# Binder Design Against an Antiterminator: Fifteen Residues to Reason About

The target is glycerol-3-phosphate responsive antiterminator from Bacillota, possibly a single domain of it.

Target sequence: MPTSKIVGNQPIVPAPRNSEHFRLALSSTPANSVIALFGDINELPTLVAEASKWRKRLIIHFDLCDGLGKDRAGLKLVAKLGVTAVVTTKAQLVRLAQEEGILVIQRLFLVDSESLRTGLNLLKHTRPDMLEVLPAVVPAPIIANLLTQTRLPVMAGGLLSTRDEVLRVLKSGVTAVSTSRPELWSINEV

Starting binder, the first parent: MKKFKNPLEAAEELEKLVKEAYREMFGGELSEEAVSKVADLILAKKDAIKNPAEALEAIKEFFGI

A model of the two together, with the target as the first chain:
């Protein structure tokens, strides 16, 4: 498996939607990084401390964190709290986050050739550290085109429900897959 | 809690939710073709989406939210 500075060398990146699943992802999976898809500004110090206890990278979905300003001030706060990586769909936040020393996964929505063109055009103005494409079941030729055109590490997420789907997506050339389903976090076969 | 009367009504609710989620996440509009394609992908993965709450959950899973 290729190694990424954000997600390491594990093919599954847990993306829990609640604190119970977050603790499970930290304590009971081989993952190097965990994406929190939940929480508000007041929970951030606790999430950071818990991830640090297990020596895993906390990645927060910046856009979903309630109470957090979606601007440079919000980015400065999460950096001060010890967050080193974020996920965002907002192109305008990519450079701002990087200027604060935060690694950025930019989410793109890719369902057809038109959405691919739109995503590639957006990337002419942003250079994130990693891409996350949704949905995860994007055809392999589209993934290959994205990898070739951008030369960025790519992960895939969204609507993964079976082990076979995870394995198929990993064979497409993505660095990793993300999933909120705990039953998929322990797939160790490559 | 009201169930959808037929698969067409479920598909229409999914398309509405796709448009709303995309707009919130990206600030723009998907083409109607792309909206329909996403709804079809979700329906292909589910036995049935019987009510609006199930439709909303499927959308959240699709968009990772």
């Amino acid at each position: 498996m290729p190694t990424s500075k954000i997600v390491g060398n594990q093919p599954i990146v847990p993306a829990p939607r609640n604190s119970e699943h977050f603790r499970l992802a930290l304590s009971s999976t081989p993952a190097n990084s965990v994406i929190a898809l939940f929480g508000d500004i007041n929970e951030l110090p606790t999430l950071v401390a818990e991830a640090s206890k297990w020596r895993k990278r906390l990645i927060i979905h910046f856009d979903l964190c309630d109470g957090l300003g979606k601007d440079r001030a919000g980015l400065k706060l999460v950096a001060k709290l010890g967050v080193t990586a974020v996920v965002t769909t907002k192109a305008q936040l990519v450079r701002l986050a990087q200027e604060e020393g935060i690694l950025v996964i930019q989410r793109l929505f890719l369902v057809d050739s038109e959405s691919l063109r739109t995503g590639l055009n957006l990337l002419k103005h942003t250079r994130p550290d990693m891409l996350e494409v949704l949905p995860a079941v994007v055809p392999a030729p589209i993934i290959a085109n994205l990898l070739t055109q951008t030369r960025l590490p790519v992960m895939a997420g969204g609507l993964l429900s079976t082990r076979d789907e995870v394995l198929r997506v990993l064979k497409s050339g993505v660095t990793a897959v993300s999933t909120s389903r705990p039953e998929l976090w322990s797939i160790n076969e490559v | 809690m009201k169930k959808f009367k037929n698969p067409l009504e479920a598909a229409e609710e999914l398309e509405k939710l796709v448009k709303e989620a995309y707009r919130e996440m990206f600030g723009g509009e998907l083409s109607e073709e792309a909206v329909s394609k996403v709804a079809d992908l979700i329906l292909a993965k589910k036995d049935a989406i019987k009510n609006p709450a199930e439709a909303l959950e499927a959308i959240k899973e699709f968009f990772g939210i």

Every structure and every effect described here is computed by a structure prediction model; none is measured.

## Round 1: K37M + F63H

Lys37 sits in the binder's helix 2 and Phe63 near the end of its helix 3. What happens when they become methionine and histidine together?

Result: The double mutant ranks far worse, and the parent stays. In the parent, the Lys37 side chain hydrogen-bonds to the backbone of target Val111, while Phe63 packs against target Phe109. The model places neither replacement with confidence. Methionine cannot supply lysine's hydrogen bond and histidine is more polar than phenylalanine, so either change may be to blame.

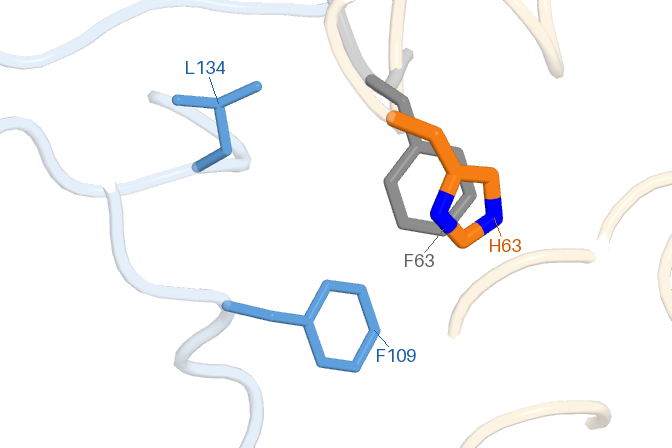
Close-up of F63H with target residues Phe109 and Leu134; the old side chain is gray, the new one orange and the target blue. Each close-up shows one of several predicted models, with close polar atoms joined by dashes; the description keeps to bonds found in a majority of the models.

## Round 2: A34V

Ala34, in helix 2 of the binder, lies at the edge of the contact, near target Val111 and Asp112. Does a slightly larger nonpolar side chain help?

Result: The modelled interaction is essentially unchanged, so the parent is kept. Val34 still only grazes Val111. Elsewhere, binder Lys37 gains a salt bridge with target Asp112, but Tyr22 loses its packing on Phe109, and two backbone hydrogen bonds from helix 1 disappear. These gains and losses may roughly cancel.

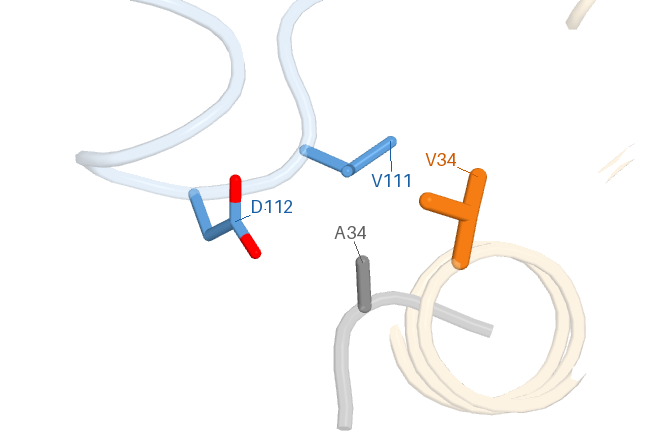
Close-up of A34V with target residues Val111 and Asp112.

## Round 3: M25N

Met25 is in helix 1 of the binder, beside target Thr89 and Lys90. What does swapping its nonpolar side chain for a polar one do?

Result: The mutant ranks level with the parent, which remains in place. Met25 packs on Thr89 and its backbone hydrogen-bonds to Thr89 and Lys90; Asn25 keeps only the backbone bond to Thr89. Binder Phe26 picks up packing on target Leu108, which perhaps compensates.

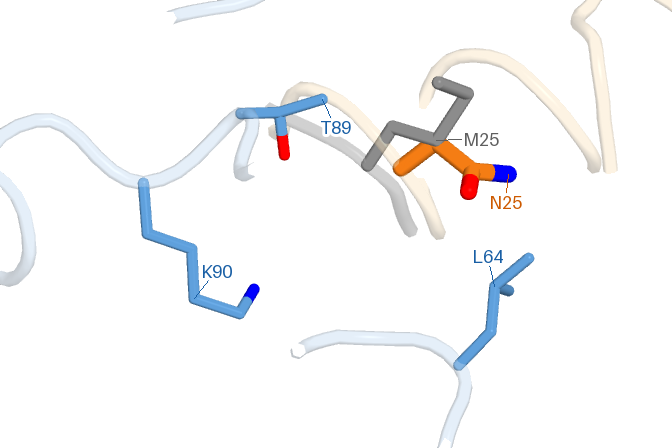
Close-up of M25N with target residues Leu64, Thr89 and Lys90.

## Round 4: E61K

Glu61, in helix 3 of the binder, faces target Arg181. What if its charge is reversed?

Result: The predicted interaction becomes far weaker, and the parent carries on. Glu61 forms a salt bridge with Arg181, whereas Lys61 has no reliably modelled position. The likely reason is charge: lysine would bring a second positive group towards the arginine.

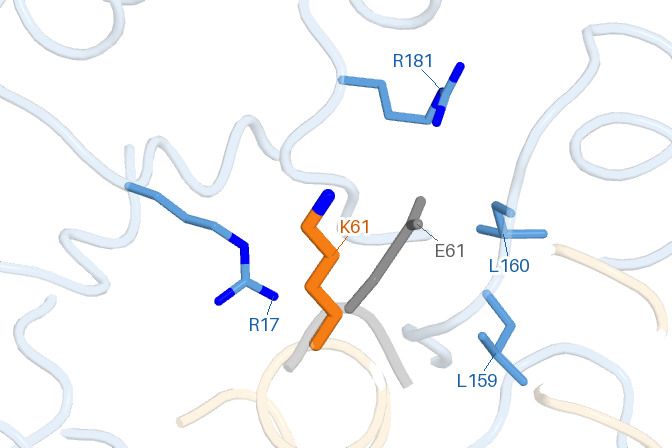
Close-up of E61K with target residues Arg17, Leu159, Leu160 and Arg181.

## Round 5: Y22L

Tyr22 belongs to helix 1 of the binder and packs on target Phe109. Can leucine, nonpolar but not aromatic, take its place?

Result: This mutation ranks worse and is not adopted. The model gives no trustworthy placement for Leu22, so the contacts cannot show what replaces the tyrosine. Losing the aromatic ring next to Phe109 is a plausible cause.

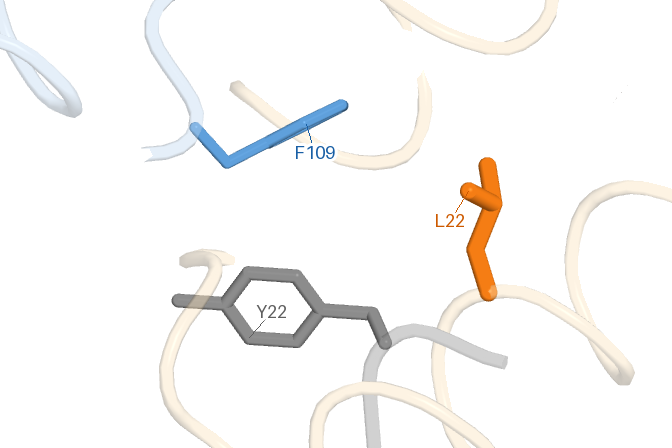
Close-up of Y22L, laid onto the earlier design's pose, with target residue Phe109.

## Round 6: E24Q

Glu24, in helix 1 of the binder, meets target Lys90 through its backbone. Does removing the side chain's negative charge matter?

Result: Hardly at all: the rank stays about the same, and so does the parent. The backbone hydrogen bond to Lys90 survives in Gln24, and binder Phe26 gains packing on target Leu108. Since the listed contact comes from the backbone, the side-chain charge probably contributes little here.

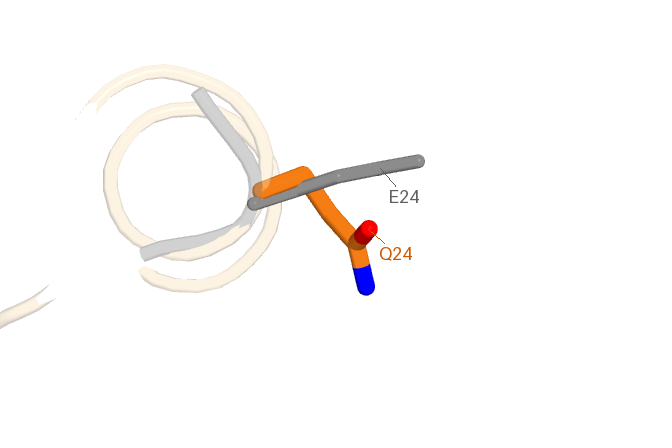
Close-up of E24Q, where no target residue is close enough to be drawn.

## Round 7: Y22F + I42R

Here Tyr22 loses only its hydroxyl group, while Ile42, in helix 2 of the binder and near target Leu159, becomes a charged arginine. How does the pair fare?

Result: The pair ranks far worse, leaving the parent untouched. Tyr22 packs on target Phe109 and Ile42 makes only slight contact with Leu159; neither new residue is confidently positioned. Phenylalanine keeps the aromatic ring, so arginine's charge near a nonpolar leucine is the more natural suspect, though the round does not separate the two.

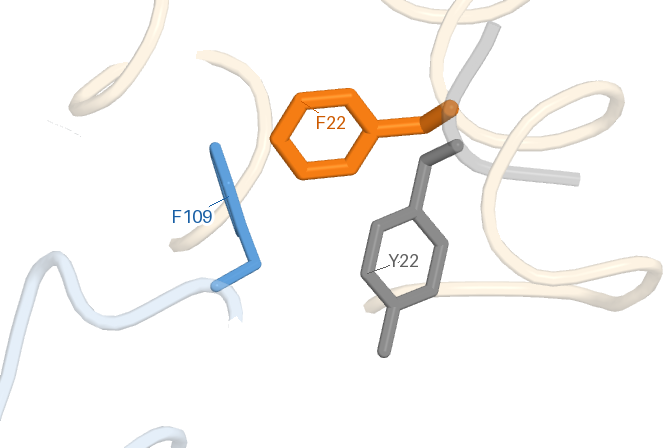
Close-up of Y22F, laid onto the earlier design's pose, with target residue Phe109.

## Round 8: E61Q + F63E

Two helix 3 positions of the binder change together: Glu61 becomes neutral and Phe63 becomes negatively charged. What follows?

Result: The modelled interaction gets much weaker, and the parent is retained. Before the change, Glu61 pairs with target Arg181 and Phe63 packs on target Phe109; afterwards, neither residue has a dependable pose. Glutamine cannot form a salt bridge, and glutamate is a poor nonpolar partner for Phe109. Both may contribute.

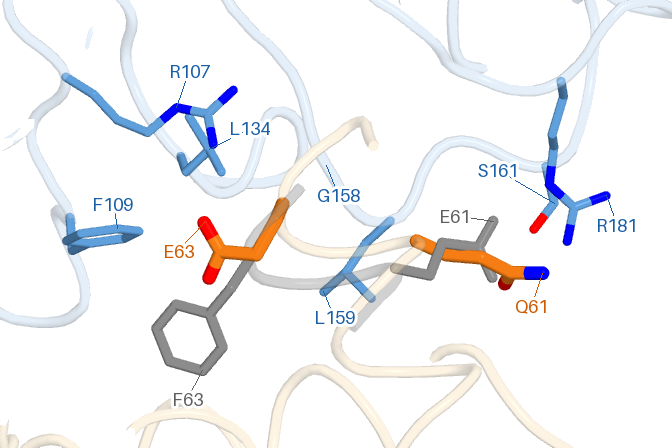
Close-up of F63E and E61Q with target residues Arg107, Phe109, Leu134, Gly158, Leu159, Ser161 and Arg181.

## Round 9: F26L + I65R

Phe26 is in helix 1 of the binder; Ile65 is its last residue. What if the first loses its ring and the second gains a positive charge?

Result: The combination ranks worse, so the parent stands. Phe26 packs on target Thr89 and Phe109, and Ile65 on target Leu64, but the model is unsure where both replacements go. Arginine is a doubtful substitute for isoleucine against a leucine, yet the loss could equally come from Leu26.

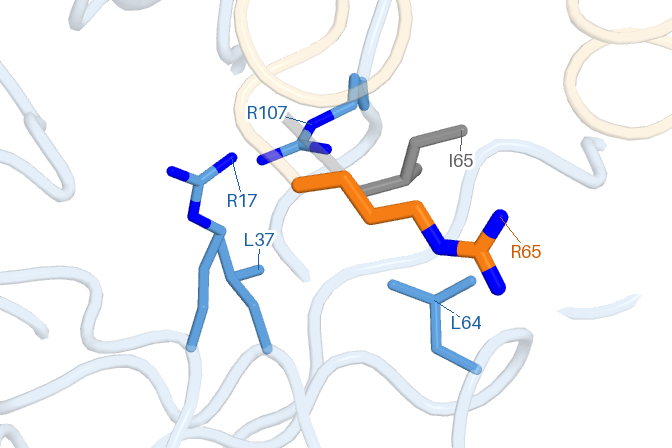
Close-up of I65R with target residues Arg17, Leu37, Leu64 and Arg107.

## Round 10: L30F + F63G

Leu30, in the loop after helix 1 of the binder, gains an aromatic ring, while Phe63 loses its side chain altogether. Does one offset the other?

Result: No; the double mutant ranks far worse and the parent remains. Both original residues pack on target Phe109, and neither new one is modelled with confidence. Glycine has no side chain to cover Phe109, which probably hurts, but the effect of L30F stays hidden.

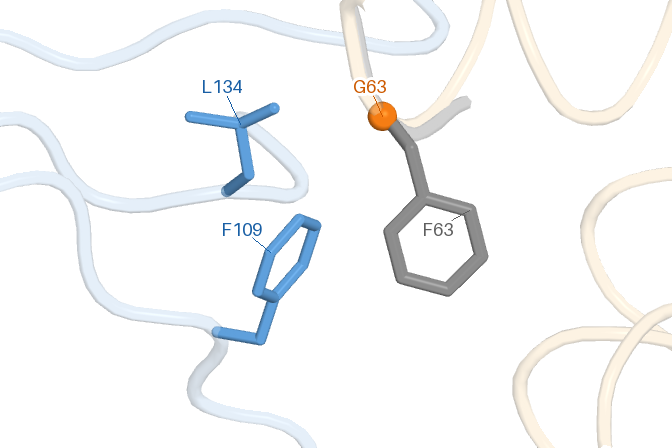
Close-up of F63G with target residues Phe109 and Leu134.

## Round 11: F62M

Phe62, in helix 3 of the binder, packs on target Phe109, Pro135 and Leu159. Can a nonpolar side chain without a ring do as well?

Result: It ranks better, and the F62M design becomes the new parent. Met62 keeps Phe109 and Pro135 but gives up Leu159, which binder Glu61 now packs against. Phe26 adds packing on target Arg107 and Leu108, while Lys37 loses its packing on Val111. Methionine stays nonpolar, which may be what this spot requires; why it beats phenylalanine is less clear from the contacts.

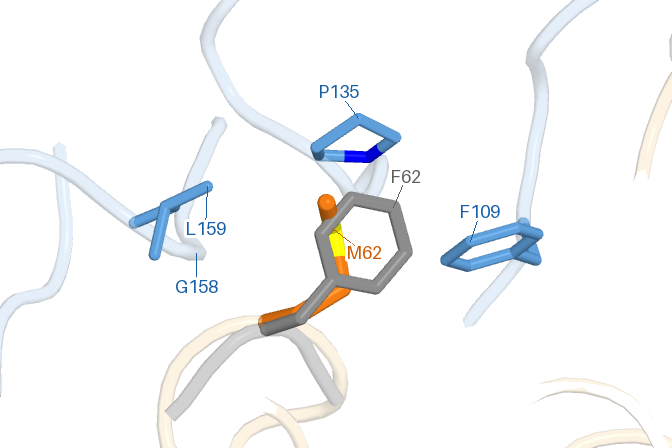
Close-up of F62M with target residues Phe109, Pro135, Gly158 and Leu159.

## Round 12: F63T

Now Phe63 changes alone, in the F62M parent, to the small, more polar threonine. Is its backbone contact with the target enough?

Result: Apparently not: the mutant ranks far worse, and the F62M parent is kept. Thr63 retains the backbone hydrogen bond to target Arg107 but loses the packing on Phe109, and Phe26 no longer packs on Arg107. The large nonpolar side chain at 63 therefore seems to matter in its own right.

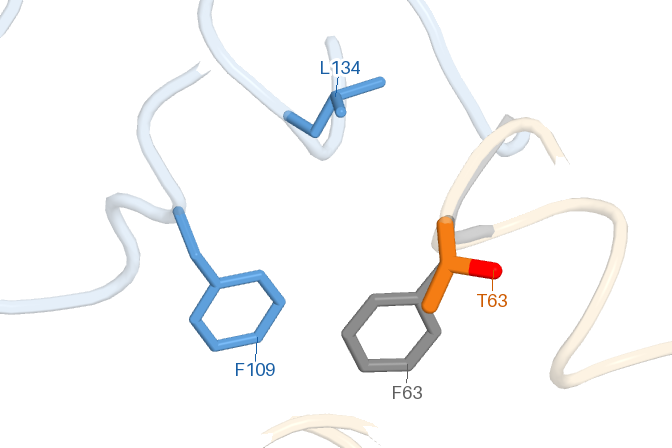
Close-up of F63T with target residues Phe109 and Leu134.

## Round 13: G64I

Gly64, near the end of helix 3 of the binder, touches target Arg107 only through its backbone. What does a bulky nonpolar side chain do there?

Result: The predicted interaction gets stronger, and the parent now carries F62M and G64I. Ile64 keeps the backbone hydrogen bond and adds packing on target Leu37. Its neighbour Ile65 trades Leu64 for Ala15, Leu37 and Leu134, while Met25 loses its packing on Thr89. Extra nonpolar contact is the likely benefit.

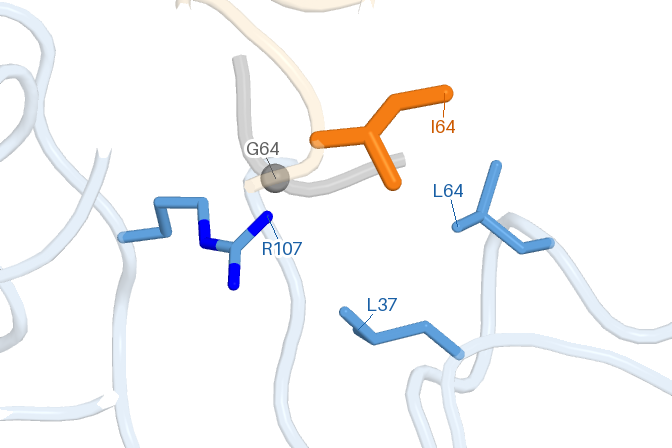
Close-up of G64I with target residues Leu37, Leu64 and Arg107.

## Round 14: A34V + E61D

A34V returns, this time with Glu61 shortened to aspartate. Is keeping the negative charge sufficient?

Result: The pair ranks worse, and the parent is unchanged. Asp61 preserves the salt bridge with target Arg181 but loses both the packing on Leu159 and a backbone-to-backbone hydrogen bond with it. Binder Ile65 also loses contacts with Ala15, Leu37 and Gly158. Aspartate's shorter side chain may reach less well, although A34V shares the round.

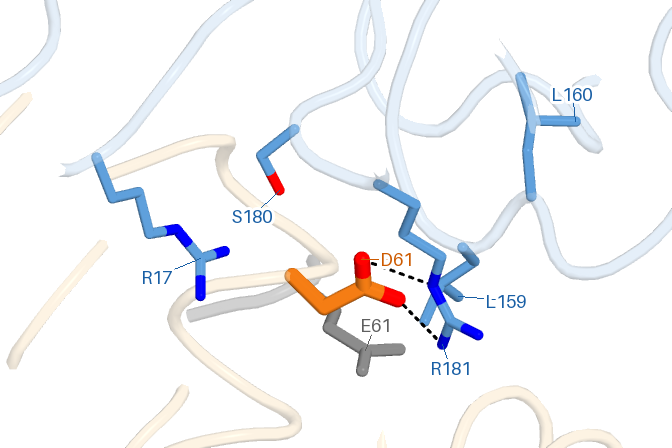
Close-up of E61D with target residues Arg17, Leu159, Leu160, Ser180 and Arg181.

## Round 15: V38A + I65V

Val38, in helix 2 of the binder, and Ile65, at its end, are both trimmed to smaller nonpolar residues. Does less bulk cost anything?

Result: On the contrary, the double mutant ranks better and becomes the parent. Ala38 keeps Phe109 but drops Val111. Val65 keeps its backbone hydrogen bonds to target Arg17 and Ser180 and packs on Gly157 and Thr179, losing several other contacts. Lys37 gains packing on Asp112, and Ile42 on Leu159. These shifts do not clearly explain the gain, nor show which mutation brings it.

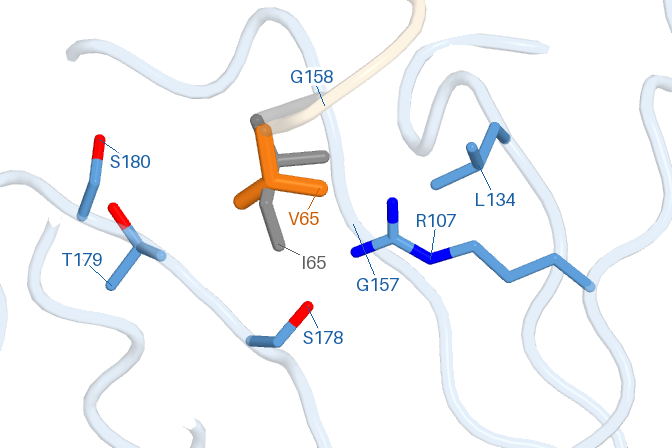
Close-up of I65V with target residues Arg107, Leu134, Gly157, Gly158, Ser178, Thr179 and Ser180.

## The Best Design

The best design combines F62M, G64I, V38A and I65V, and ranks far better than the starting binder, with a confidently predicted interface.

Final binder: MKKFKNPLEAAEELEKLVKEAYREMFGGELSEEAVSKAADLILAKKDAIKNPAEALEAIKEMFIV

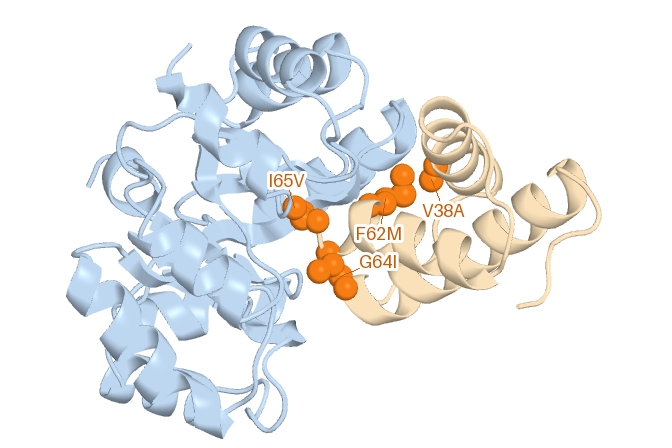
The whole final complex, with the target pale blue, the binder pale orange and the side chains that differ from the start shown as orange spheres.

## What This Target Wants From a Binder

The predictions favor a nonpolar surface around target Phe109. Phe63 is its clearest element: all four replacements rank far worse, and threonine does so alone. Tyr22 also appears useful, since leucine ranks worse, but phenylalanine there remains unresolved.

Position 62 favors methionine over phenylalanine, and 64 favors isoleucine over glycine. At 38 and 65, alanine and valine do well as a pair. Arginine at 42 or 65 appears only in losing pairs, so charge there is a reasonable thing to avoid, not a settled rule.

Opposite target Arg181, the predictions favor glutamate at 61. Lysine alone is strongly disfavored; glutamine and aspartate also lose, but in company. At the edge, positions 24, 25 and 34 tolerate the single changes tried. Lys45 and Glu57, which form salt bridges with target Glu165 and Arg17, are never varied, so their importance remains an open question.